Target, a PIN domain-containing protein from Spirochaetales (possibly a single domain of it): MIAVIDVSSAAQILLQTPKKEKFETALRKAKLILSPDLYVSELSNTLWKFCTKKIYSEAECLRFVEDGLGYIDSFTDSKELWKEAFGEAVKNKHPVYDMLYAVLARRNDGILITNDGDLAKICEKLSIKYCF

Starting binder, a nanobody numbered sequentially along its chain: QVQLVESGGGLVQAGGSLRLSCAASGSIFNEYNMGWYRQAPGKERELVAAILPGDDRTYYADSVKGRFTISRDNAKNTVYLQMNSLKPEDTAVYYCAAIDGFRRLGYWGQGTQVTVSS

The predicted pose of the binder on its target:
């Protein structure tokens, strides 16, 4: 099984929230873990927010970013995904950013691991396998 | 216990071809992703190609799509990487791996050097 993980679910693992075990279990079943290259920027920005709010130290946030990047076996260039993601974003009235993850999962007959409930509902509608 | 032995590396001119082989010992061949990673000088190791257990579905990094082909011979417990239209930027040490992704639990070969000269 191929999995695609987004930042909303990766953050649950990195920050050890109550949802950590569900998403880790899904990742352990995966043979290959993918994400769009957008993941790098989103993860960095998410942890930057925790650092600037002093919820975690800069050193801790850097370590979280490094660990979260390490989950991914291969990143897919957004230039390979954008047209399909744009079309789905228009049809489903949902941000292109999130649709990059969903279309990557669909292209690989994989599962999308997400903590975003709206994205999960769209996956259900599109018959894209997901863990929420 | 389980060993992965790479062969087929070497020096080749740009535009040329090489075929890498990875012989696996043990019973894990059909249960793990078999894949090829590479590490160029000064860069992190990256996944180049993988072949999934069961249905032989393949995955390729964008940088090698259309040029590289991964295949397996289950009778010989061997994975191949056919590398065509080689470029100088393909120069790296190539590693065979049997891995399960998230935890990176698995087995790694010692690597084989591929050098592409202009």
């Amino acid at each position: 099984m191929i999995a695609v993980i987004d930042v909303s679910s990766a953050a649950q693992i990195l920050l050890q929230t109550p949802k950590k075990e569900k998403f880790e279990t899904a990742l352990r079943k995966a043979k290959l873990i993918l994400s769009p290259d957008l993941y790098v920027s989103e993860l960095s920005n998410t942890l930057w927010k925790f650092c600037t709010k002093k919820i975690y130290s800069e050193a801790e946030c850097l370590r979280f970013v490094e660990d979260g990047l390490g989950y991914i076996d291969s990143f897919t260039d957004s230039k390979e995904l954008w047209k399909e993601a744009f079309g789905e974003a228009v049809k489903n009235k949902h941000p292109v950013y999130d649709m990059l993850y969903a279309v990557l999962a669909r292209r690989n007959d994989g599962i999308l691991i997400t903590n975003d409930g709206d994205l999960a509902k769209i996956c259900e509608k599109l018959s894209i396998k997901y863990c929420f | 216990q389980v060993q992965l032995v790479e062969s087929g590396g070497g020096l080749v001119q740009a535009g040329g071809s090489l075929r890498l082989s990875c012989a696996a010992s043990g019973s894990i061949f059909n249960e793990y992703n078999m894949g090829w990673y590479r590490q160029a000088p000064g860069k992190e190791r990256e996944l180049v190609a993988a072949i999934l257990p069961g249905d032989d579905r393949t995955y390729y990094a964008d940088s090698v799509k259309g040029r590289f082909t991964i295949s397996r011979d289950n009778a010989k417990n061997t994975v191949y990487l056919q590398m065509n239209s080689l470029k100088p930027e393909d120069t790296a040490v190539y590693y065979c791996a049997a891995i399960d992704g998230f935890r990176r639990l698995g087995y790694w070969g010692q690597g084989t050097q591929v050098t592409v000269s202009s």

The target's site centres on strand residues I2, L32, I33, L34 and S74, with K31 and D73 in adjoining loops. Helices supply E24, L27, R28, Y71 and N108. Every structure and effect on binding here is a computed prediction and may be mistaken.

Each swap alters the binder, and each mutant is compared with the reference, the best design so far.

## Mutant 1: F102S

Q: F102 in CDR3 rests against the target's E24, L27, R28, I33 and Y71. What does F102S do?

A: The mutant is predicted to bind more weakly, and the starting design remains the reference. No reliable pose emerges. Serine is probably too small and polar to cover the surface beneath the ring.

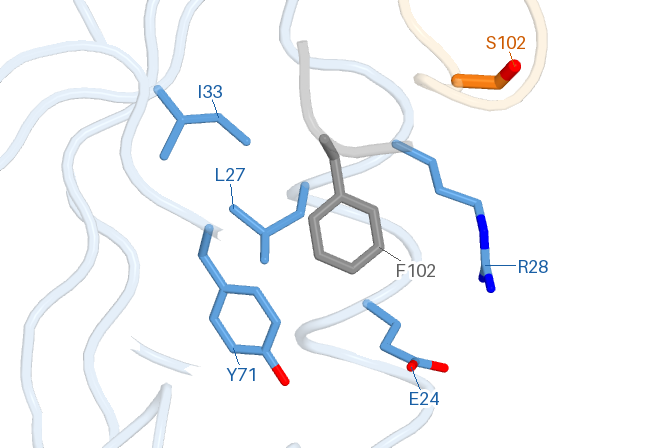
F102S overlaid on the reference pose near target E24, L27, R28, I33 and Y71, with the old side chain gray, the new one orange and target residues blue. Throughout, dashed lines are the polar contacts of just the one model drawn; the discussion ignores those that don't recur across predictions.

## Mutant 2: L105A

Q: L105, also in CDR3, has no lasting contact with the target. What follows from L105A?

A: Predicted affinity falls, so the swap is dropped. The binder's placement becomes uncertain, which the contacts do not explain.

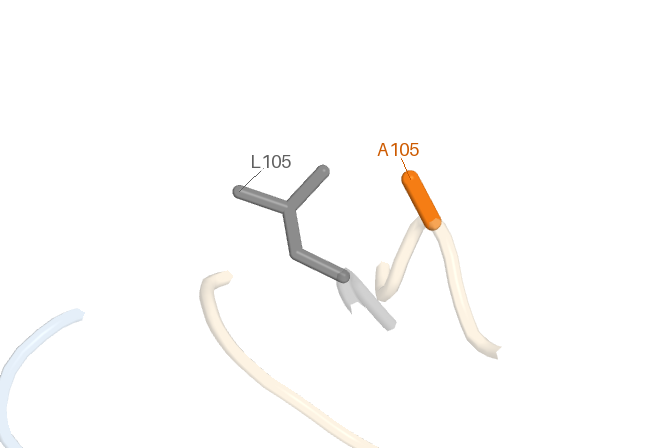
L105A, with no target residue near enough to draw.

## Mutant 3: N33L and R103S

Q: N33 in CDR1 lies against the target's K31 and hydrogen-bonds to its backbone. R103 in CDR3 presses on the target's R28, a like charge. How do N33L and R103S fare together?

A: The pair is predicted to bind worse and is set aside. There is no dependable pose. Leucine's side chain cannot hydrogen-bond, which may matter, but the two effects cannot be separated.

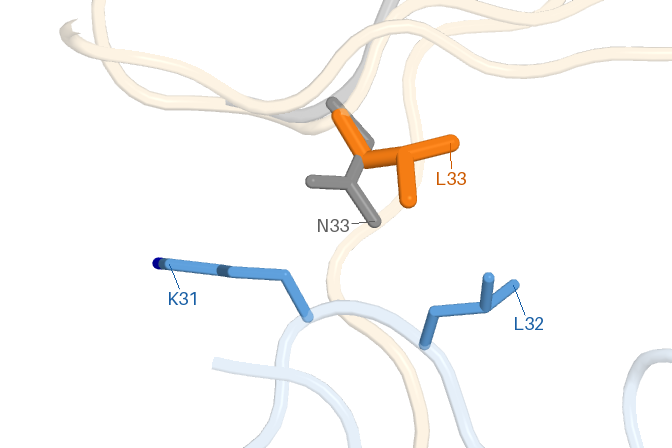
N33L beside target K31 and L32.

## Mutant 4: F102G

Q: F102G removes the side chain that touches the target's E24, L27, R28, I33 and Y71. What happens?

A: The prediction is weaker binding, and F102 stays. The complex has no clear arrangement. As with serine, the loss of the ring's broad packing is the likely cause.

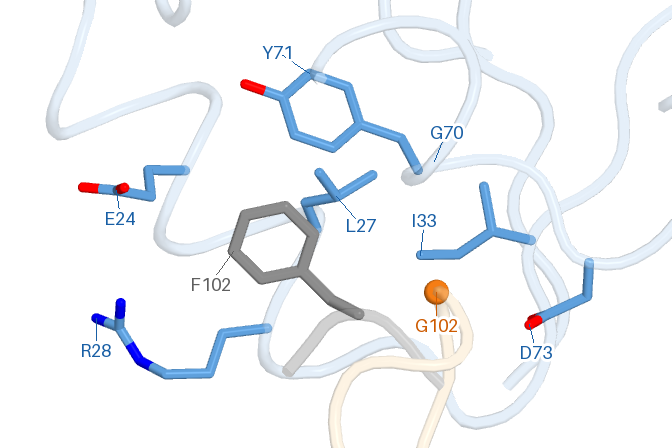
F102G among target E24, L27, R28, I33 and Y71.

## Mutant 5: Y59K

Q: Y59 in CDR2 lies across the target's L32, L34 and S74 and hydrogen-bonds to S74. What comes of Y59K?

A: This mutant is predicted to bind more weakly, leaving the reference unchanged. Its position on the target is unresolved. A flexible, charged lysine presumably makes a poor cover for two leucines.

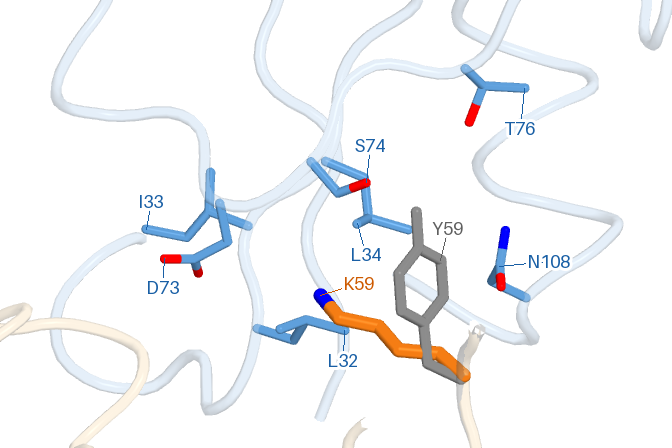
Y59K overlaid on the reference pose near target L32, L34 and S74.

## Mutant 6: D100G

Q: D100 in CDR3 only grazes the target's K31. What is the effect of D100G?

A: Predicted affinity rises, and this becomes the reference. G100 makes no persistent contact, but the binder's R103 gains a salt bridge to the target's E24, while its R104 loses one to D73. Glycine may let the loop settle into a more suitable shape.

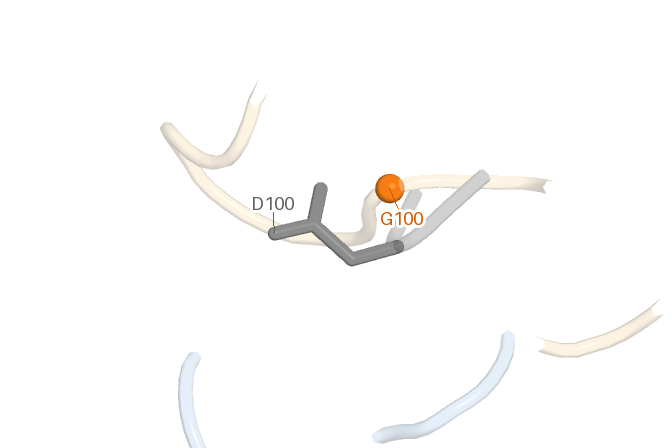
D100G, with the previous binder overlaid on the new pose and no target residue close enough to show.

## Mutant 7: L52M and F102L

Q: L52 in CDR2 touches the target's I2 and K31, and F102 covers the patch around its L27 and Y71. What if we make L52M and F102L?

A: The mutant is predicted to bind much worse and is discarded. No trustworthy pose is found. Both swaps stay hydrophobic, so shape probably matters at one or both positions.

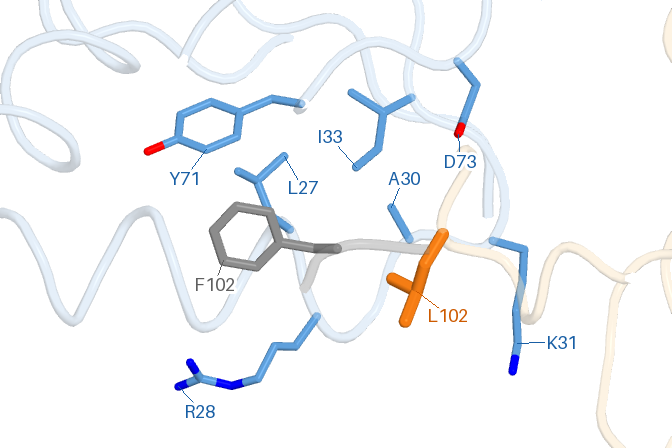
F102L overlaid on the reference pose near target L27, R28, I33 and Y71.

## Mutant 8: P53V and I99N

Q: P53 in CDR2 has no steady partner, and I99 in CDR3 brushes the target's L32 and D73. Where do P53V and I99N lead?

A: This pair is predicted to bind more tightly, and both swaps enter the reference. V53 packs against the target's K31 and hydrogen-bonds to it through the binder's backbone, while the binder's D55 gains a salt bridge to K31. N99 merely skims D73. Replacing proline frees a backbone NH, a plausible benefit, though neither swap is tested alone.

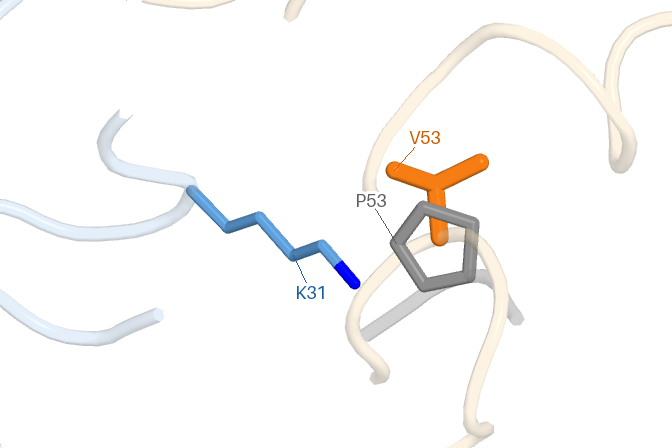
P53V next to target K31.

## Mutant 9: R103N

Q: R103 now forms a salt bridge with the target's E24 and a hydrogen bond with its Y71. How does R103N compare?

A: Predicted affinity is essentially unchanged, and the reference stands. N103 holds neither contact. Those bonds apparently add little overall, perhaps because water competes for them.

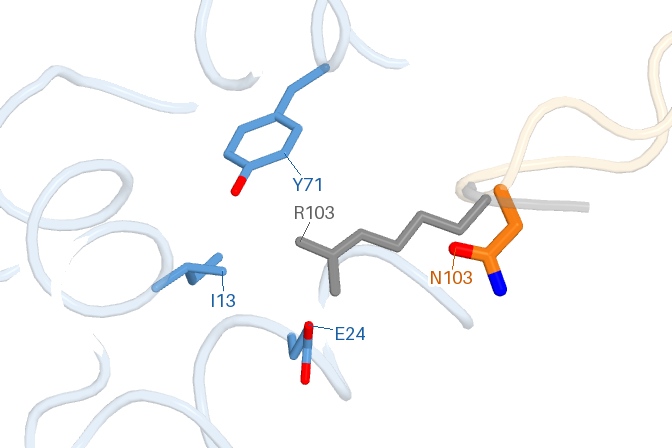
R103N with target I13, E24 and Y71.

## Mutant 10: L52I, F102T and R103E

Q: L52 meets the target's I2 and K31, F102 its L27, R28, I33 and Y71, and R103 its E24 and Y71. What do L52I, F102T and R103E do together?

A: Predicted affinity falls sharply, and none is kept. The mutant lacks a convincing pose. Losing the ring fits the earlier results, but glutamate could also repel the target's E24, and isoleucine's branch may fit poorly.

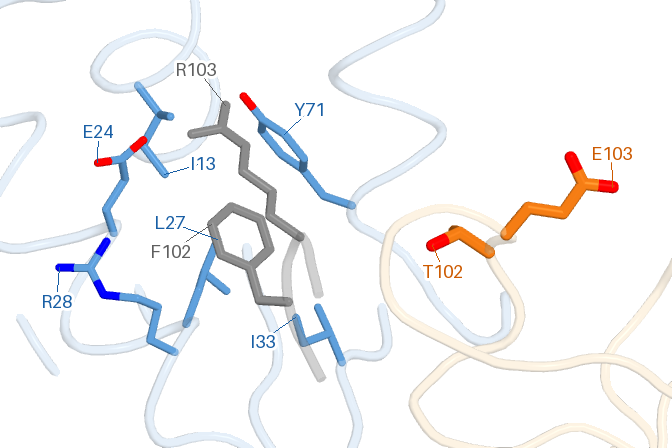
F102T and R103E overlaid on the reference pose near target E24, L27, R28 and Y71.

## Mutant 11: Y59T and N99K

Q: Y59 spans the target's L32, L34 and S74, while N99 lightly touches its D73. What about Y59T with N99K?

A: The pair is predicted to bind far more weakly and is left behind. Its docking is uncertain. Threonine retains a hydroxyl but probably lacks tyrosine's reach and flat surface, although lysine may share the blame.

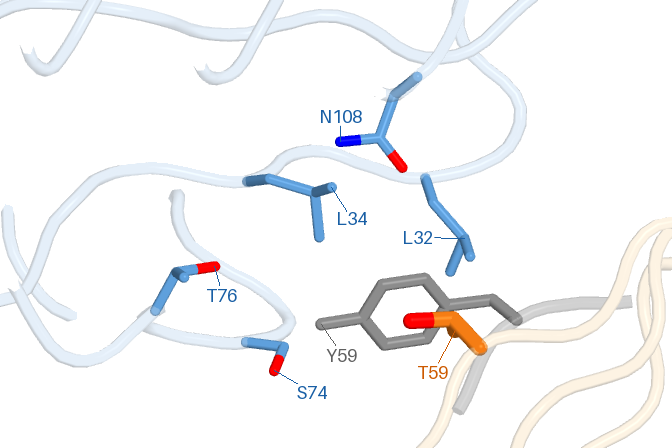
Y59T beside target L32, L34 and S74.

## Mutant 12: N33D

Q: N33 still touches the target's K31 and bonds to its backbone. What does the similarly sized, negatively charged N33D give?

A: Predicted affinity drops steeply, so N33 remains. No secure pose appears. Despite the nearby lysine, the position may need a hydrogen-bond donor for the backbone carbonyl, and charged aspartate offers none.

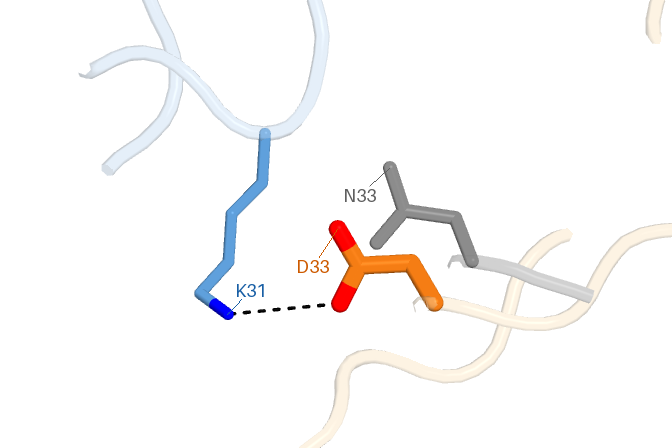
N33D near target K31.

## Mutant 13: N33W

Q: N33W puts a large aromatic group in place of the amide bonded to the target's K31 backbone. What is the result?

A: The mutant is predicted to bind much more weakly, and the reference holds. Again the pose is undetermined. Tryptophan can donate a hydrogen bond, but is probably too bulky here.

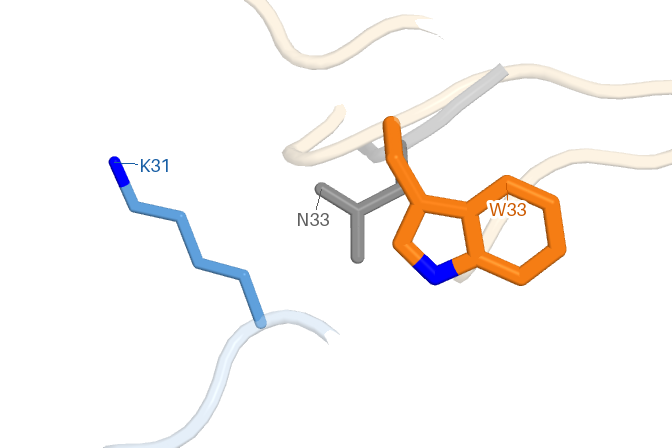
N33W overlaid on the reference pose at target K31.

## Mutant 14: N33T

Q: N33T replaces that same amide, at the target's K31, with a short side chain bearing a hydroxyl. How does it fare?

A: It is predicted to bind better and becomes the reference. T33 keeps the bond to K31's backbone, though it no longer packs against that residue. The binder's A50 and L52 now reach the target's L32. A compact, neutral donor seems to let the surfaces close in, which also fits the results with leucine, aspartate and tryptophan.

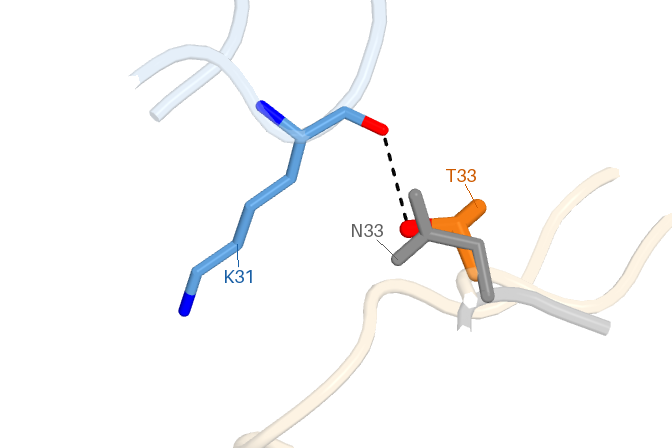
N33T alongside target K31.

## Mutant 15: N99I, R103G and L105A

Q: N99 now hydrogen-bonds to the target's D73, R103 engages its E24 and Y71, and L105 has no regular partner. What follows from N99I, R103G and L105A?

A: Predicted affinity rises, and all three are carried forward. The restored I99 packs against D73, G103 and A105 make no stable contacts, and F102 loses touch with the target's I33. These contacts do not explain the gain, and no single swap earns the credit. L105A alone lowered predicted affinity in the starting design, so its effect may depend on the surrounding loop, or be outweighed here.

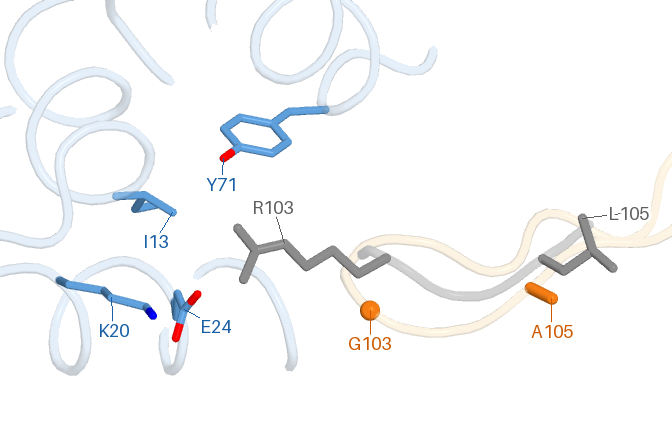
R103G and L105A, with target I13, K20, E24 and Y71.

## Mutant 16: R57Y and F102Y

Q: R57 in CDR2 leans on the target's I2 and hydrogen-bonds to its N108 backbone. F102 sits against the target's E24, L27, R28 and Y71. What do R57Y and F102Y change?

A: The mutant is predicted to bind about as well, so the reference stays. Y57 reproduces arginine's contacts, while Y102 preserves the ring's packing and adds a hydrogen bond to E24. Both positions seem to accept tyrosine, though opposing effects could cancel.

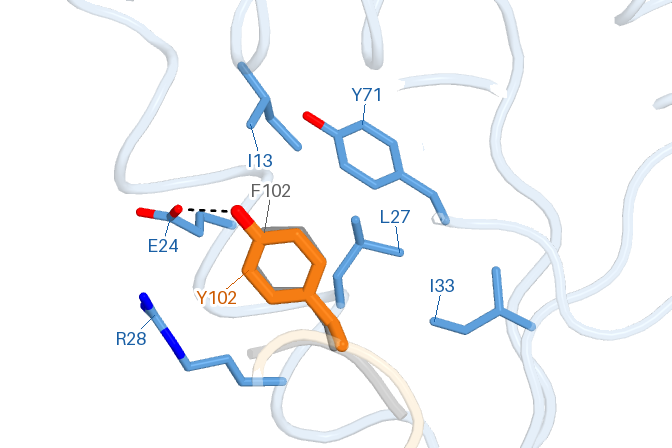
F102Y amid target E24, L27, R28 and Y71.

## Mutant 17: L52Y and F102H

Q: L52 contacts the target's I2, K31 and L32, and F102 its E24, L27, R28 and Y71. What happens with L52Y and F102H?

A: Far weaker binding is predicted, and neither swap is adopted. The binder has no well-defined placement. Tyrosine may crowd position 52, histidine may be too small and polar for position 102, or both.

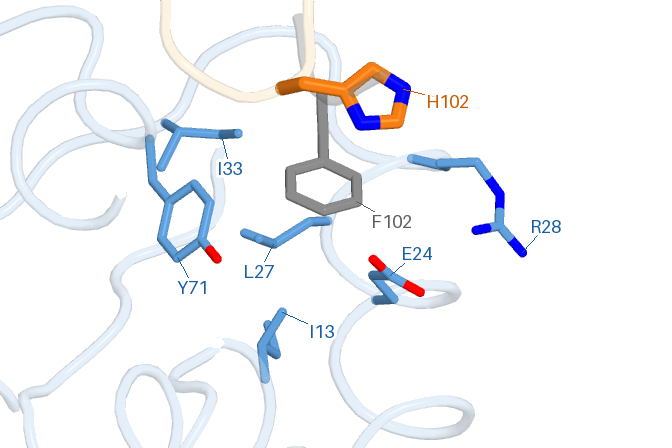
F102H near target E24, L27, R28 and Y71.

## The resulting design

Mutant 15 is the best overall, predicted to bind far more tightly than the start, with a confidently modelled interface. It carries N33T, P53V, D100G, R103G and L105A, and position 99 is back to isoleucine.

Its sequence: QVQLVESGGGLVQAGGSLRLSCAASGSIFNEYTMGWYRQAPGKERELVAAILVGDDRTYYADSVKGRFTISRDNAKNTVYLQMNSLKPEDTAVYYCAAIGGFGRAGYWGQGTQVTVSS

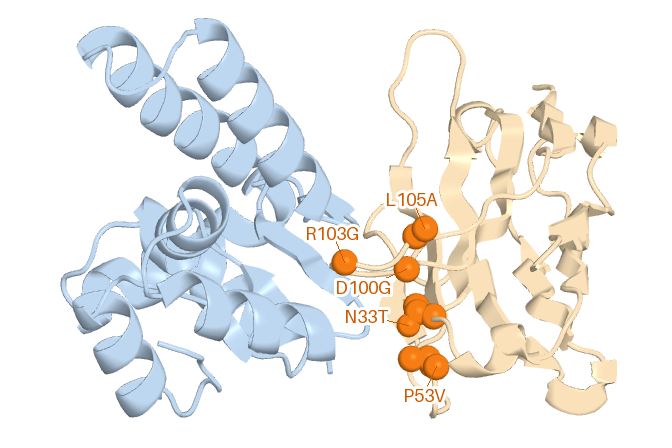
The whole final complex, with the target pale blue, the binder pale orange and side chains that differ from the start as orange spheres.

## What this target wants

The predictions favor two aromatic anchors on the binder. Position 102 suits phenylalanine, or probably tyrosine, against the target's E24, L27, R28 and Y71. Position 59 suits tyrosine, covering the target's L32 and L34 and bonding to S74.

Around the target's K31, they favor a small, neutral hydrogen-bond donor at binder position 33, with threonine the best tried. V53 and D55 also engage K31 in the model, while L47, A50 and L52 pack on the target's L32. Leucine is the cautious choice at 52, although its replacements always accompany a change at 102. In CDR3, glycine is favored over aspartate at 100, and the salt bridge from 103 appears dispensable.

The predictions argue against small side chains at 102, lysine in place of Y59, and bulk or negative charge at 33.